Scientist: A lysine on one of the target's loops lies against the third helix of our 71-residue minibinder. The target is a bacterial Tox-REase-5 domain-containing protein.

Target sequence: MSARSAAYQSRITGRPADINYVVAGVKFDGFDEERGALLEAKGPGYATFVRMGGSDTAKGLVSQAERQLDATSRKLPIEWHFAEEIAALAVIKLFKFRDVTHISVIYTP

Starting binder: DDAEVLARKAARYPEFRGELARLIIEALDQGNPAAQAILERKLEEFRSLDFSPESIEEFFRRFREDLRAAQ

Predicted complex (target, then binder):
């Protein structure tokens, strides 16, 4: 994990980037106690991978989302925070197209 | 659904969201049929829960006790 990605994750979760939160064997980057939400942080440089990766990157993101939704049985809010707006918008469209629901995709500069 | 009900109730009692989420996570982590049955029953109970502080604290106390006993 790059230093910039680690810094972004720490800013989003409020914890060191090597700390994660596990629910039913599935990793999340953090947990926001005030909002009762599980957190995923997608740092800078991700927009490049989404544009270049095409279907493989899209499949990986959907697979991760499905594992997180399965782990929580859709009973907990899940937030995906993106450092880059283009990446967030692309994932919003991807999740709509692939019928991935119950995850909030958020641009958090 | 359950997320929408959580959001509406949590807007009135912010501290409620975190504690409910922690108990849901505990039930999911146990993973056994008894813990899952408790989770479903408690979410059903949550939908009709009176929003007094006493009712909320009793709900959490009972939820924790039931999960402990299911272990």
């Amino acid at each position: 994990m790059s230093a910039r990605s680690a810094a972004y994750q720490s800013r989003i979760t409020g914890r060191p980037a090597d700390i994660n939160y596990v629910v039913a064997g599935v990793k999340f980057d953090g947990f926001d106690e005030e909002r009762g939400a599980l957190l995923e942080a997608k740092g800078p440089g991700y927009a490049t991978f989404v544009r270049m990766g095409g279907s493989d990157t899209a499949k990986g993101l959907v697979s991760q989302a499905e594992r997180q939704l399965d782990a929580t049985s859709r009973k907990l809010p899940i937030e995906w925070h993106f450092a880059e707006e283009i990446a967030a918008l692309a994932v919003i469209k991807l999740f709509k197209f692939r019928d991935v629901t119950h995850i909030s995709v958020i641009y958090t500069p | 659904d359950d997320a929408e009900v959580l959001a509406r109730k949590a807007a009135r009692y912010p501290e409620f969201r975190g504690e409910l989420a922690r108990l849901i996570i505990e039930a999911l982590d146990q993973g056994n049929p008894a813990a899952q049955a408790i989770l479903e029953r408690k979410l059903e109970e949550f939908r009709s829960l009176d929003f007094s502080p006493e009712s909320i604290e009793e709900f959490f106390r009972r939820f924790r006790e039931d999960l402990r006993a299911a272990q």

How do they meet?

Colleague: That lysine, K75, touches binder L39 and L43 and forms a salt bridge with E40. The binder's second helix covers a hydrophobic patch formed by target Y21, V23, F31 and L76. All structures and binding changes here come from computation, with no measurement to confirm them.

Scientist: Does D29→N make the binder stick better?

Colleague: Yes, predicted binding improves, making this the current lead. Aspartate hydrogen-bonds to the backbone of target A24, and asparagine also reaches that of V22. An amide can donate as well as accept hydrogen bonds, which may suit exposed backbone.

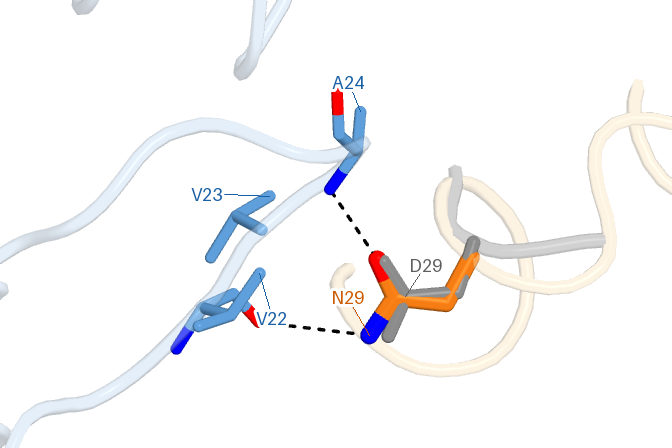
D29→N beside target V22, V23 and A24, with the old side chain gray, the new one orange and target residues blue. Each close-up shows one of several predicted models, with close polar atoms joined by dashes; the text goes by what most predictions agree on, which may be fewer bonds.

Scientist: How do R17→N and E40→R together affect the bound state?

Colleague: It is predicted to be greatly destabilised, so the lead stays. R17 lay against target R35, and E40 paired with target K75. The variant has no reliable placement. Arginine could repel K75, but either substitution may be responsible.

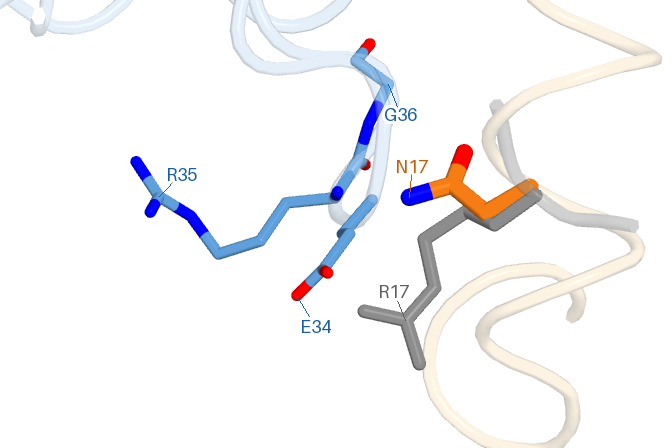
R17→N laid onto the earlier pose, near target E34, R35 and G36.

Scientist: Say we combine A3→L, R17→Y and L39→D. Gain, loss or no real change?

Colleague: A large predicted loss, and no trustworthy pose. In the lead, which stands, A3 grazes the target's R74–P77 loop, R17 meets target R35, and L39 rests on K75. Aspartate may be a poor partner for that lysine's hydrocarbon stem, though the effects can't be separated.

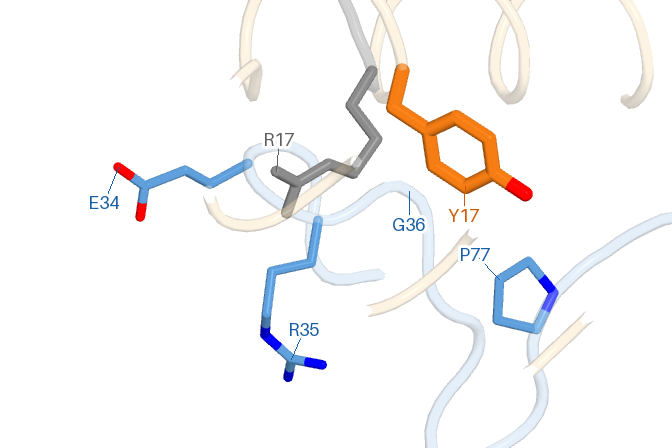
R17→Y near target E34, R35, G36 and P77.

Scientist: Where does a variant with A3→L, L6→F and L43→F stand against the current lead?

Colleague: Ahead in predicted binding, and all three carry forward. Where alanine hardly reached, L3 settles against target L76, P77 and H102. Position 6 goes from no stable contact to touching P77, while F43 keeps the contact with K75. The first helix plausibly buries more nonpolar surface, but the credit belongs to the set.

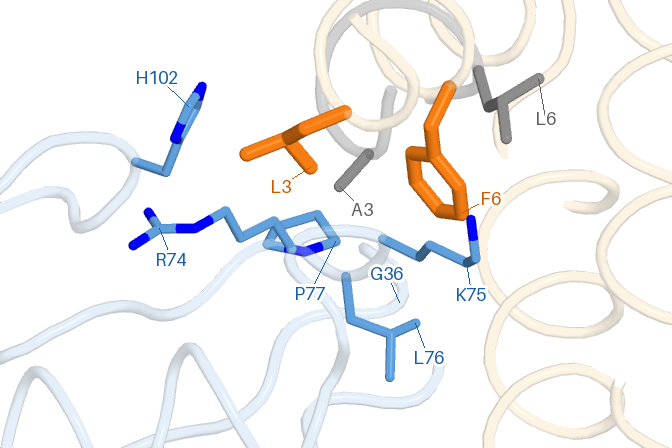
A3→L and L6→F beside target K75, L76, P77 and H102.

Scientist: Which binds more tightly, the lead or a variant with A21→L and N29→Q?

Colleague: The lead, by a wide predicted margin, and the variant finds no dependable pose. A21 fits against target F31 and G36, where leucine may be too bulky. Glutamine could also disturb the backbone hydrogen bonds of binder N29.

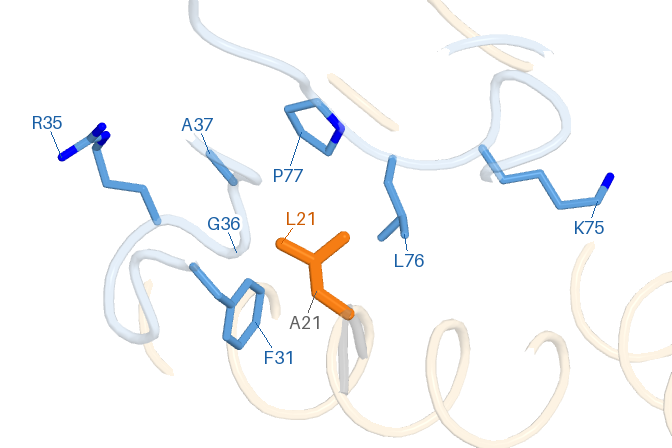
A21→L laid onto the earlier pose, near target F31, G36 and L76.

Scientist: Does R22→K with N29→D improve binding?

Colleague: No, predicted binding stays roughly where it was, and the lead is unchanged. Like arginine, K22 lies on target F31 and forms a salt bridge with E33, against which it also packs. D29 keeps the bond to target A24 but loses V22. Lysine might offset that loss, or the amide's advantage may be modest here.

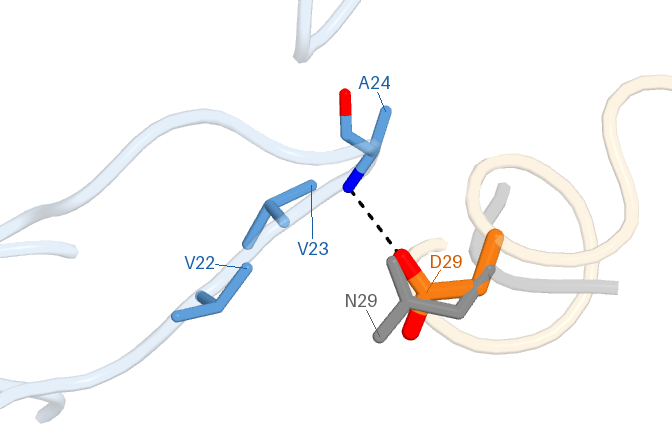
N29→D beside target V22, V23 and A24.

Scientist: What does S48→T do to the bound state?

Colleague: It is stabilised in the prediction, giving a new lead. Neither residue holds a contact with the target from this spot in the third helix. Binder F6 gains contact with target L76, but how threonine would cause that is unclear.

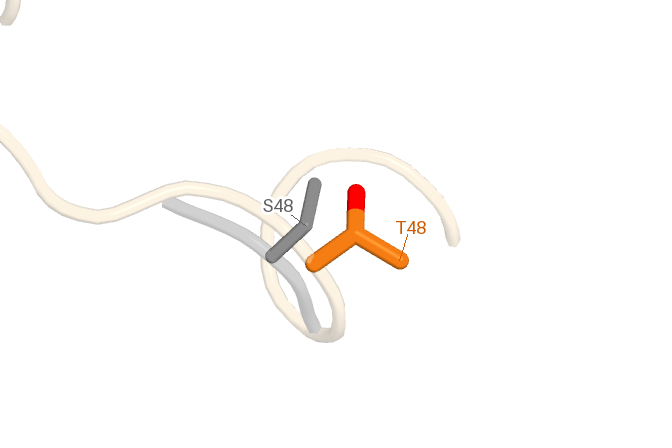
S48→T, with no target residue close enough to draw.

Scientist: And G18→S: gain, loss or no change?

Colleague: A predicted loss, so glycine stays. It only brushes target E33 in the lead, whereas serine hydrogen-bonds to that residue's backbone. Meanwhile, binder L3 loses its backbone hydrogen bond to target R74. Even a small side chain here may shift how the binder sits.

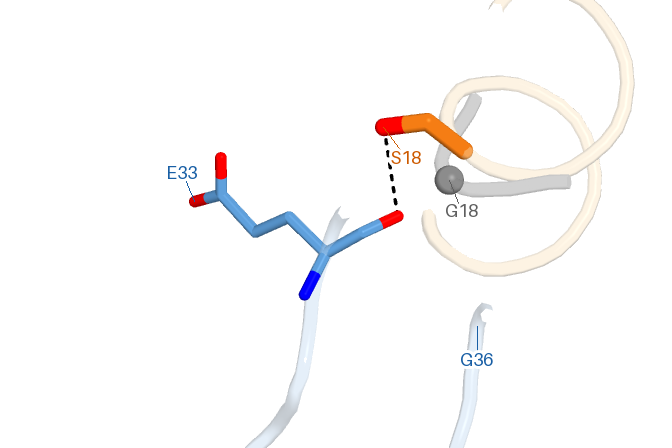
G18→S beside target E33 and G36.

Scientist: Where does I24→W stand relative to the lead?

Colleague: Far behind in predicted binding, so it is dropped. Isoleucine rests on target L76, and tryptophan spans both L76 and K75. Binder L3 picks up K75 but loses its bond to R74, while F6 comes off L76 and L39 off K75. The large ring seems to displace its neighbours.

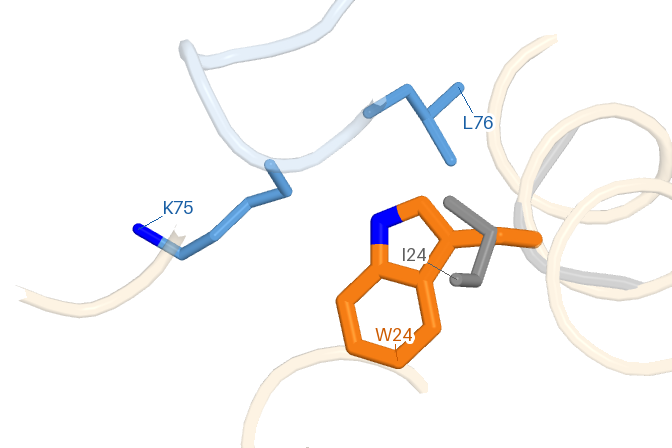
I24→W beside target K75 and L76.

Scientist: Compare the lead with a variant carrying D2→A, N29→Y and F43→Y. Which binds more tightly?

Colleague: The lead, by far, in the prediction. The substitutions remove D2's salt bridge to target K75, replace the amide bonding to target V22 and A24, and add a hydroxyl to the ring against K75. With no credible pose for the variant, the cause remains open.

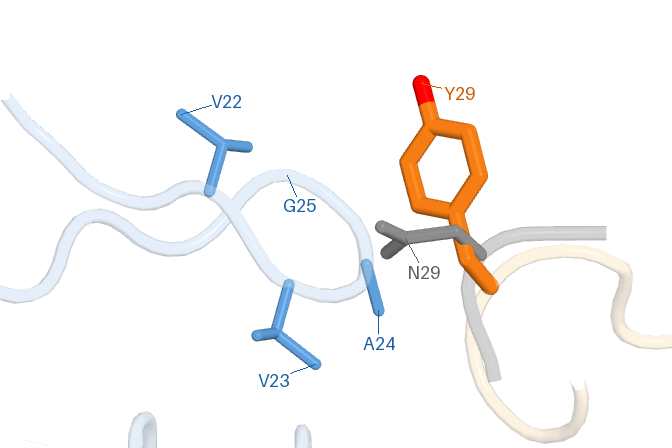
N29→Y near target V22, V23, A24 and G25.

Scientist: Does K9→I help the binder stick?

Colleague: Yes, binding is predicted to improve, and this becomes the lead. Position 9, in the first helix, has no lasting target contact before or after. Binder I24 now also touches target K75, so the effect may be indirect, perhaps through the binder's own packing.

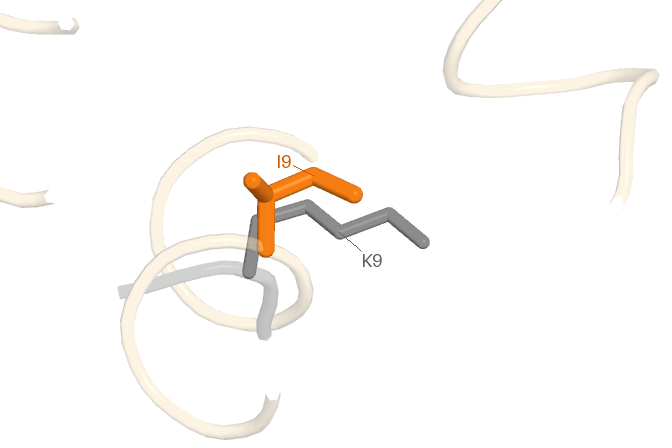
K9→I, with no target residue near enough to show.

Scientist: How would you characterise the bound state with I25→N?

Colleague: Strongly destabilised, by prediction, so isoleucine stays. It sits amid target Y21, V23, F31 and L76. Asparagine retains Y21 and L76, even hydrogen-bonding to Y21, but lets go of V23 and F31, and binder F6 loses L76. New contacts from binder L3 and R17 don't make up for it. A polar amide probably fills this greasy patch poorly.

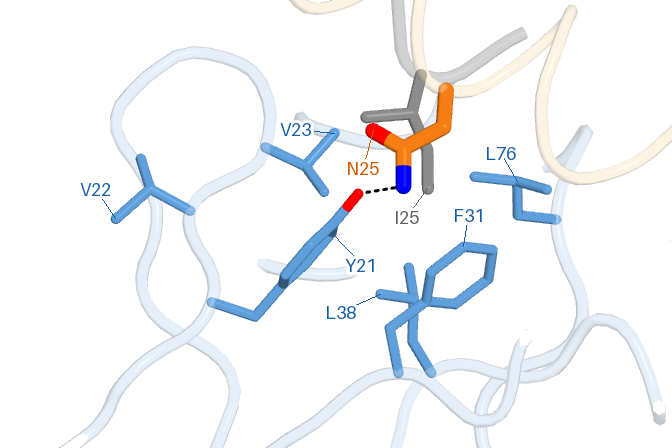
I25→N among target Y21, V23, F31 and L76.

Scientist: Say we introduce L28→M, N29→Q and F43→W. Gain, loss or neither?

Colleague: A predicted loss, and none is kept. Position 28 moves from target V23 and T72 to A71, T72 and S73. Q29 touches V23 and bonds to V22's backbone but loses A24, while W43 stays on K75. The longer side chains may fit less well. Still, glutamine allows a pose here, which casts suspicion on A21→L in the earlier step.

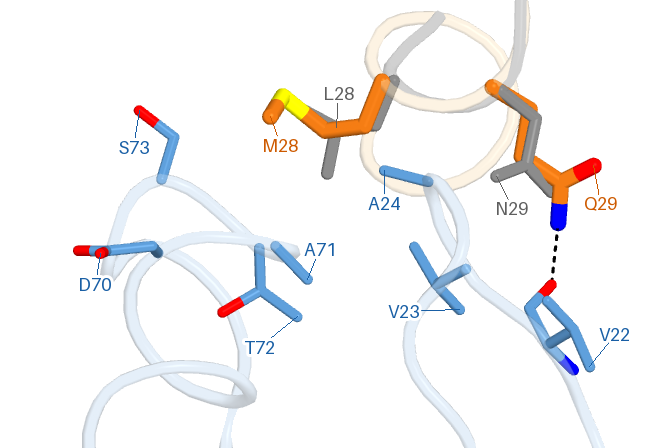
L28→M and N29→Q near target V22, V23, A24, A71, T72 and S73.

Scientist: Where does D2→W with A7→S stand?

Colleague: Ahead in predicted binding, and both join the lead. W2 lies against target K75 without aspartate's salt bridge, and position 7 makes no persistent contact either way. Also gone are binder L3's bond to R74, R22's salt bridge to E33 and I24's contact with K75, so those look dispensable. An aromatic face can suit lysine's stem and charge, but this step doesn't isolate tryptophan.

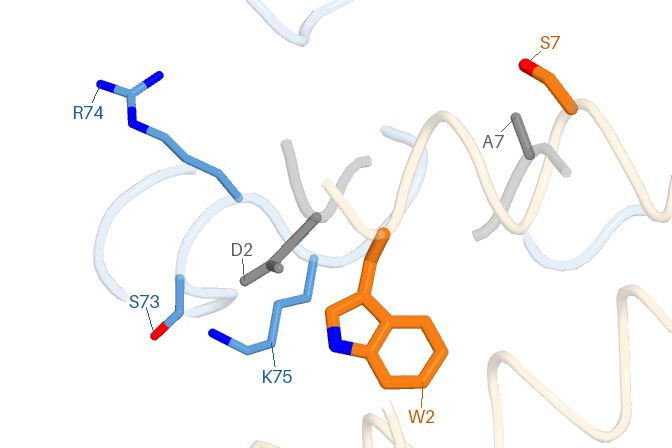
D2→W and A7→S, with target S73, R74 and K75.

Scientist: Which binds more tightly, the lead or a variant with R17→K, I25→T and L28→V?

Colleague: The lead is predicted to, and it stays. The variant adopts a different pose. Position 17 trades target R35 for a salt bridge with E85, while positions 25 and 28 leave the patch around V23 for target I92. The smaller side chains may no longer anchor the original site.

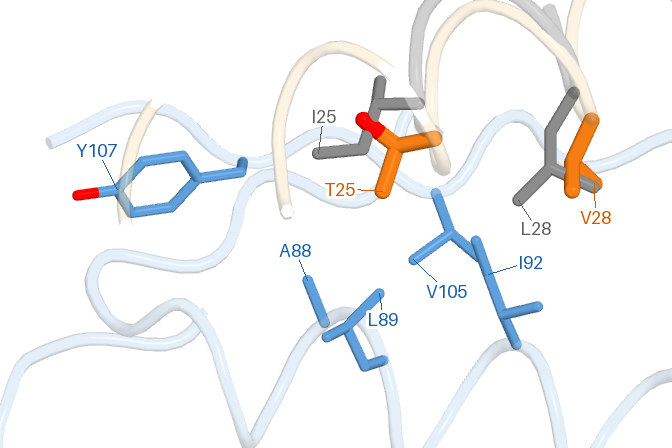
I25→T and L28→V, with the old binder laid onto the new pose, near target A88, L89 and I92.

Scientist: Does L3→W with L39→Q strengthen binding?

Colleague: No, predicted binding is much worse, and both are discarded. W3 keeps target P77 and H102 but loses leucine's contact with L76. Q39 stays on target K75 and adds a hydrogen bond, and binder N29 gains one to V22's backbone. Those bonds may be poor compensation for a close nonpolar fit.

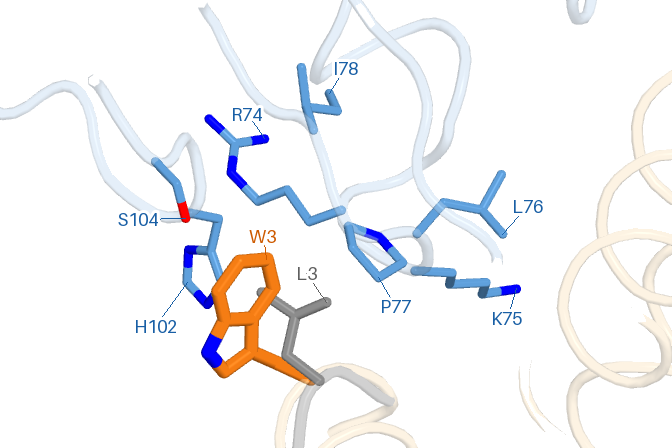
L3→W near target L76, P77 and H102.

Scientist: What happens to the bound state with W2→F, F6→V and I25→K?

Colleague: It is severely destabilised in the prediction, with no convincing pose, so the lead holds. The side chains that met target K75, L76 and P77 from the first helix shrink, and a charge replaces the isoleucine in the hydrophobic patch. Given I25→N, I suspect the lysine, though it isn't tested alone.

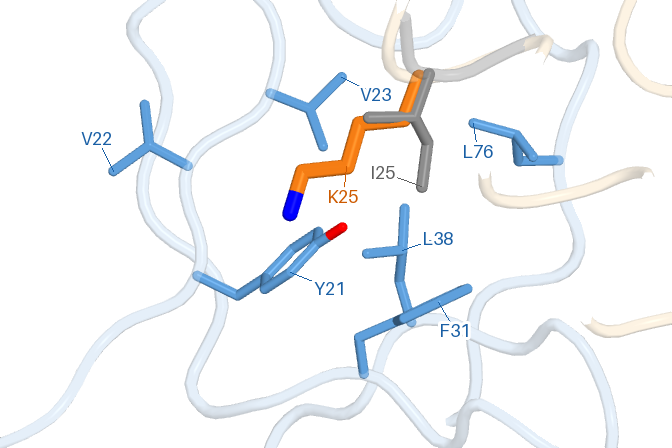
I25→K laid onto the earlier pose, among target Y21, V23, F31 and L76.

Scientist: Is L28→T a gain, a loss or no real change?

Colleague: A predicted loss, so leucine is retained. It bridges target V23 and T72, whereas threonine touches only V23. The shorter, more polar side chain apparently can't span the gap.

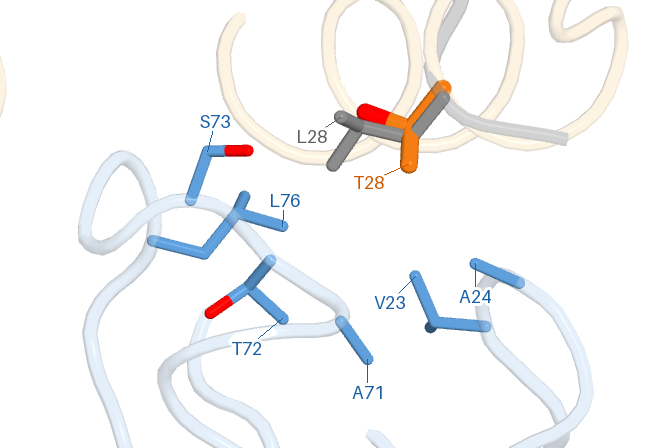
L28→T near target V23 and T72.

Scientist: Where does I24→V with L39→P stand against the lead?

Colleague: Far behind in predicted binding, and neither is kept. Binder V24 still meets target L76, and P39 still meets K75. Binder N29 even gains a bond to V22, and E40 a salt bridge to K75, so the contacts don't explain the drop. Proline may distort the third helix, and valine may fill less space.

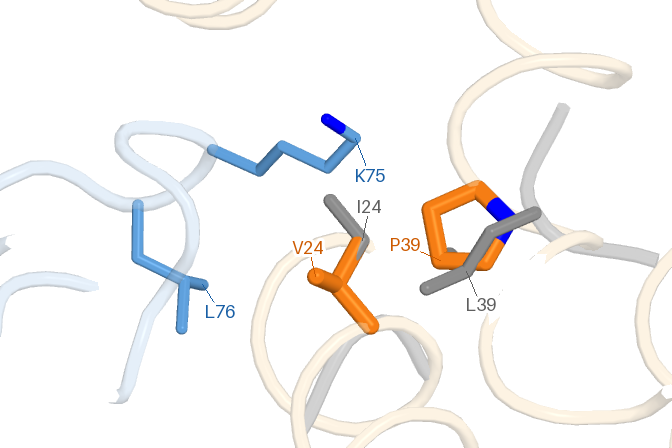
I24→V and L39→P beside target K75 and L76.

Scientist: Which design is best overall?

Colleague: The one carrying D2→W, A3→L, L6→F, A7→S, K9→I, D29→N, L43→F and S48→T. Its predicted binding is far better than the starting design's, and its interface is modelled with confidence.

Final binder: DWLEVFSRIAARYPEFRGELARLIIEALNQGNPAAQAILERKFEEFRTLDFSPESIEEFFRRFREDLRAAQ

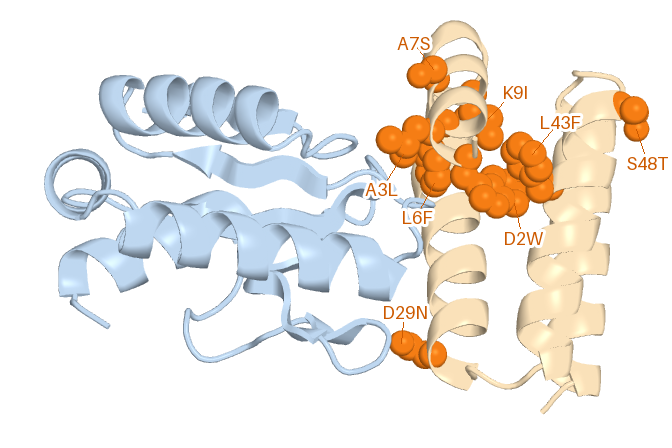
The final complex, with the target pale blue, the binder pale orange and side chains that differ from the start as orange spheres.

Scientist: What does this target want from a binder?

Colleague: The predictions favor well-fitted hydrophobic side chains. On the second helix, that means I25 against target Y21, V23, F31 and L76, I24 on L76, and L28 bridging V23 and T72. Small residues appear to suit binder positions 18 and 21, near target E33, F31 and G36. Asparagine at 29 bonds to the backbone of target A24, while binder R22 meets F31 and E33, with lysine apparently tolerated. Binder R17 rests on R35, though it is never changed alone.

The target's K75–P77 loop seems to prefer nonpolar cover, from binder W2 and L39 on K75 and from L3 and F6 on L76 and P77. Binder I9 and T48 help in the predictions without steady target contact.

They argue against polar residues at 25 and 28, tryptophan at 24 and serine at 18. Less certainly, since these come only in combinations, they disfavor bulk at 21, tryptophan at 3, and polar residues or proline at 39. An extra hydrogen bond or salt bridge is no assurance of better predicted binding when packing suffers.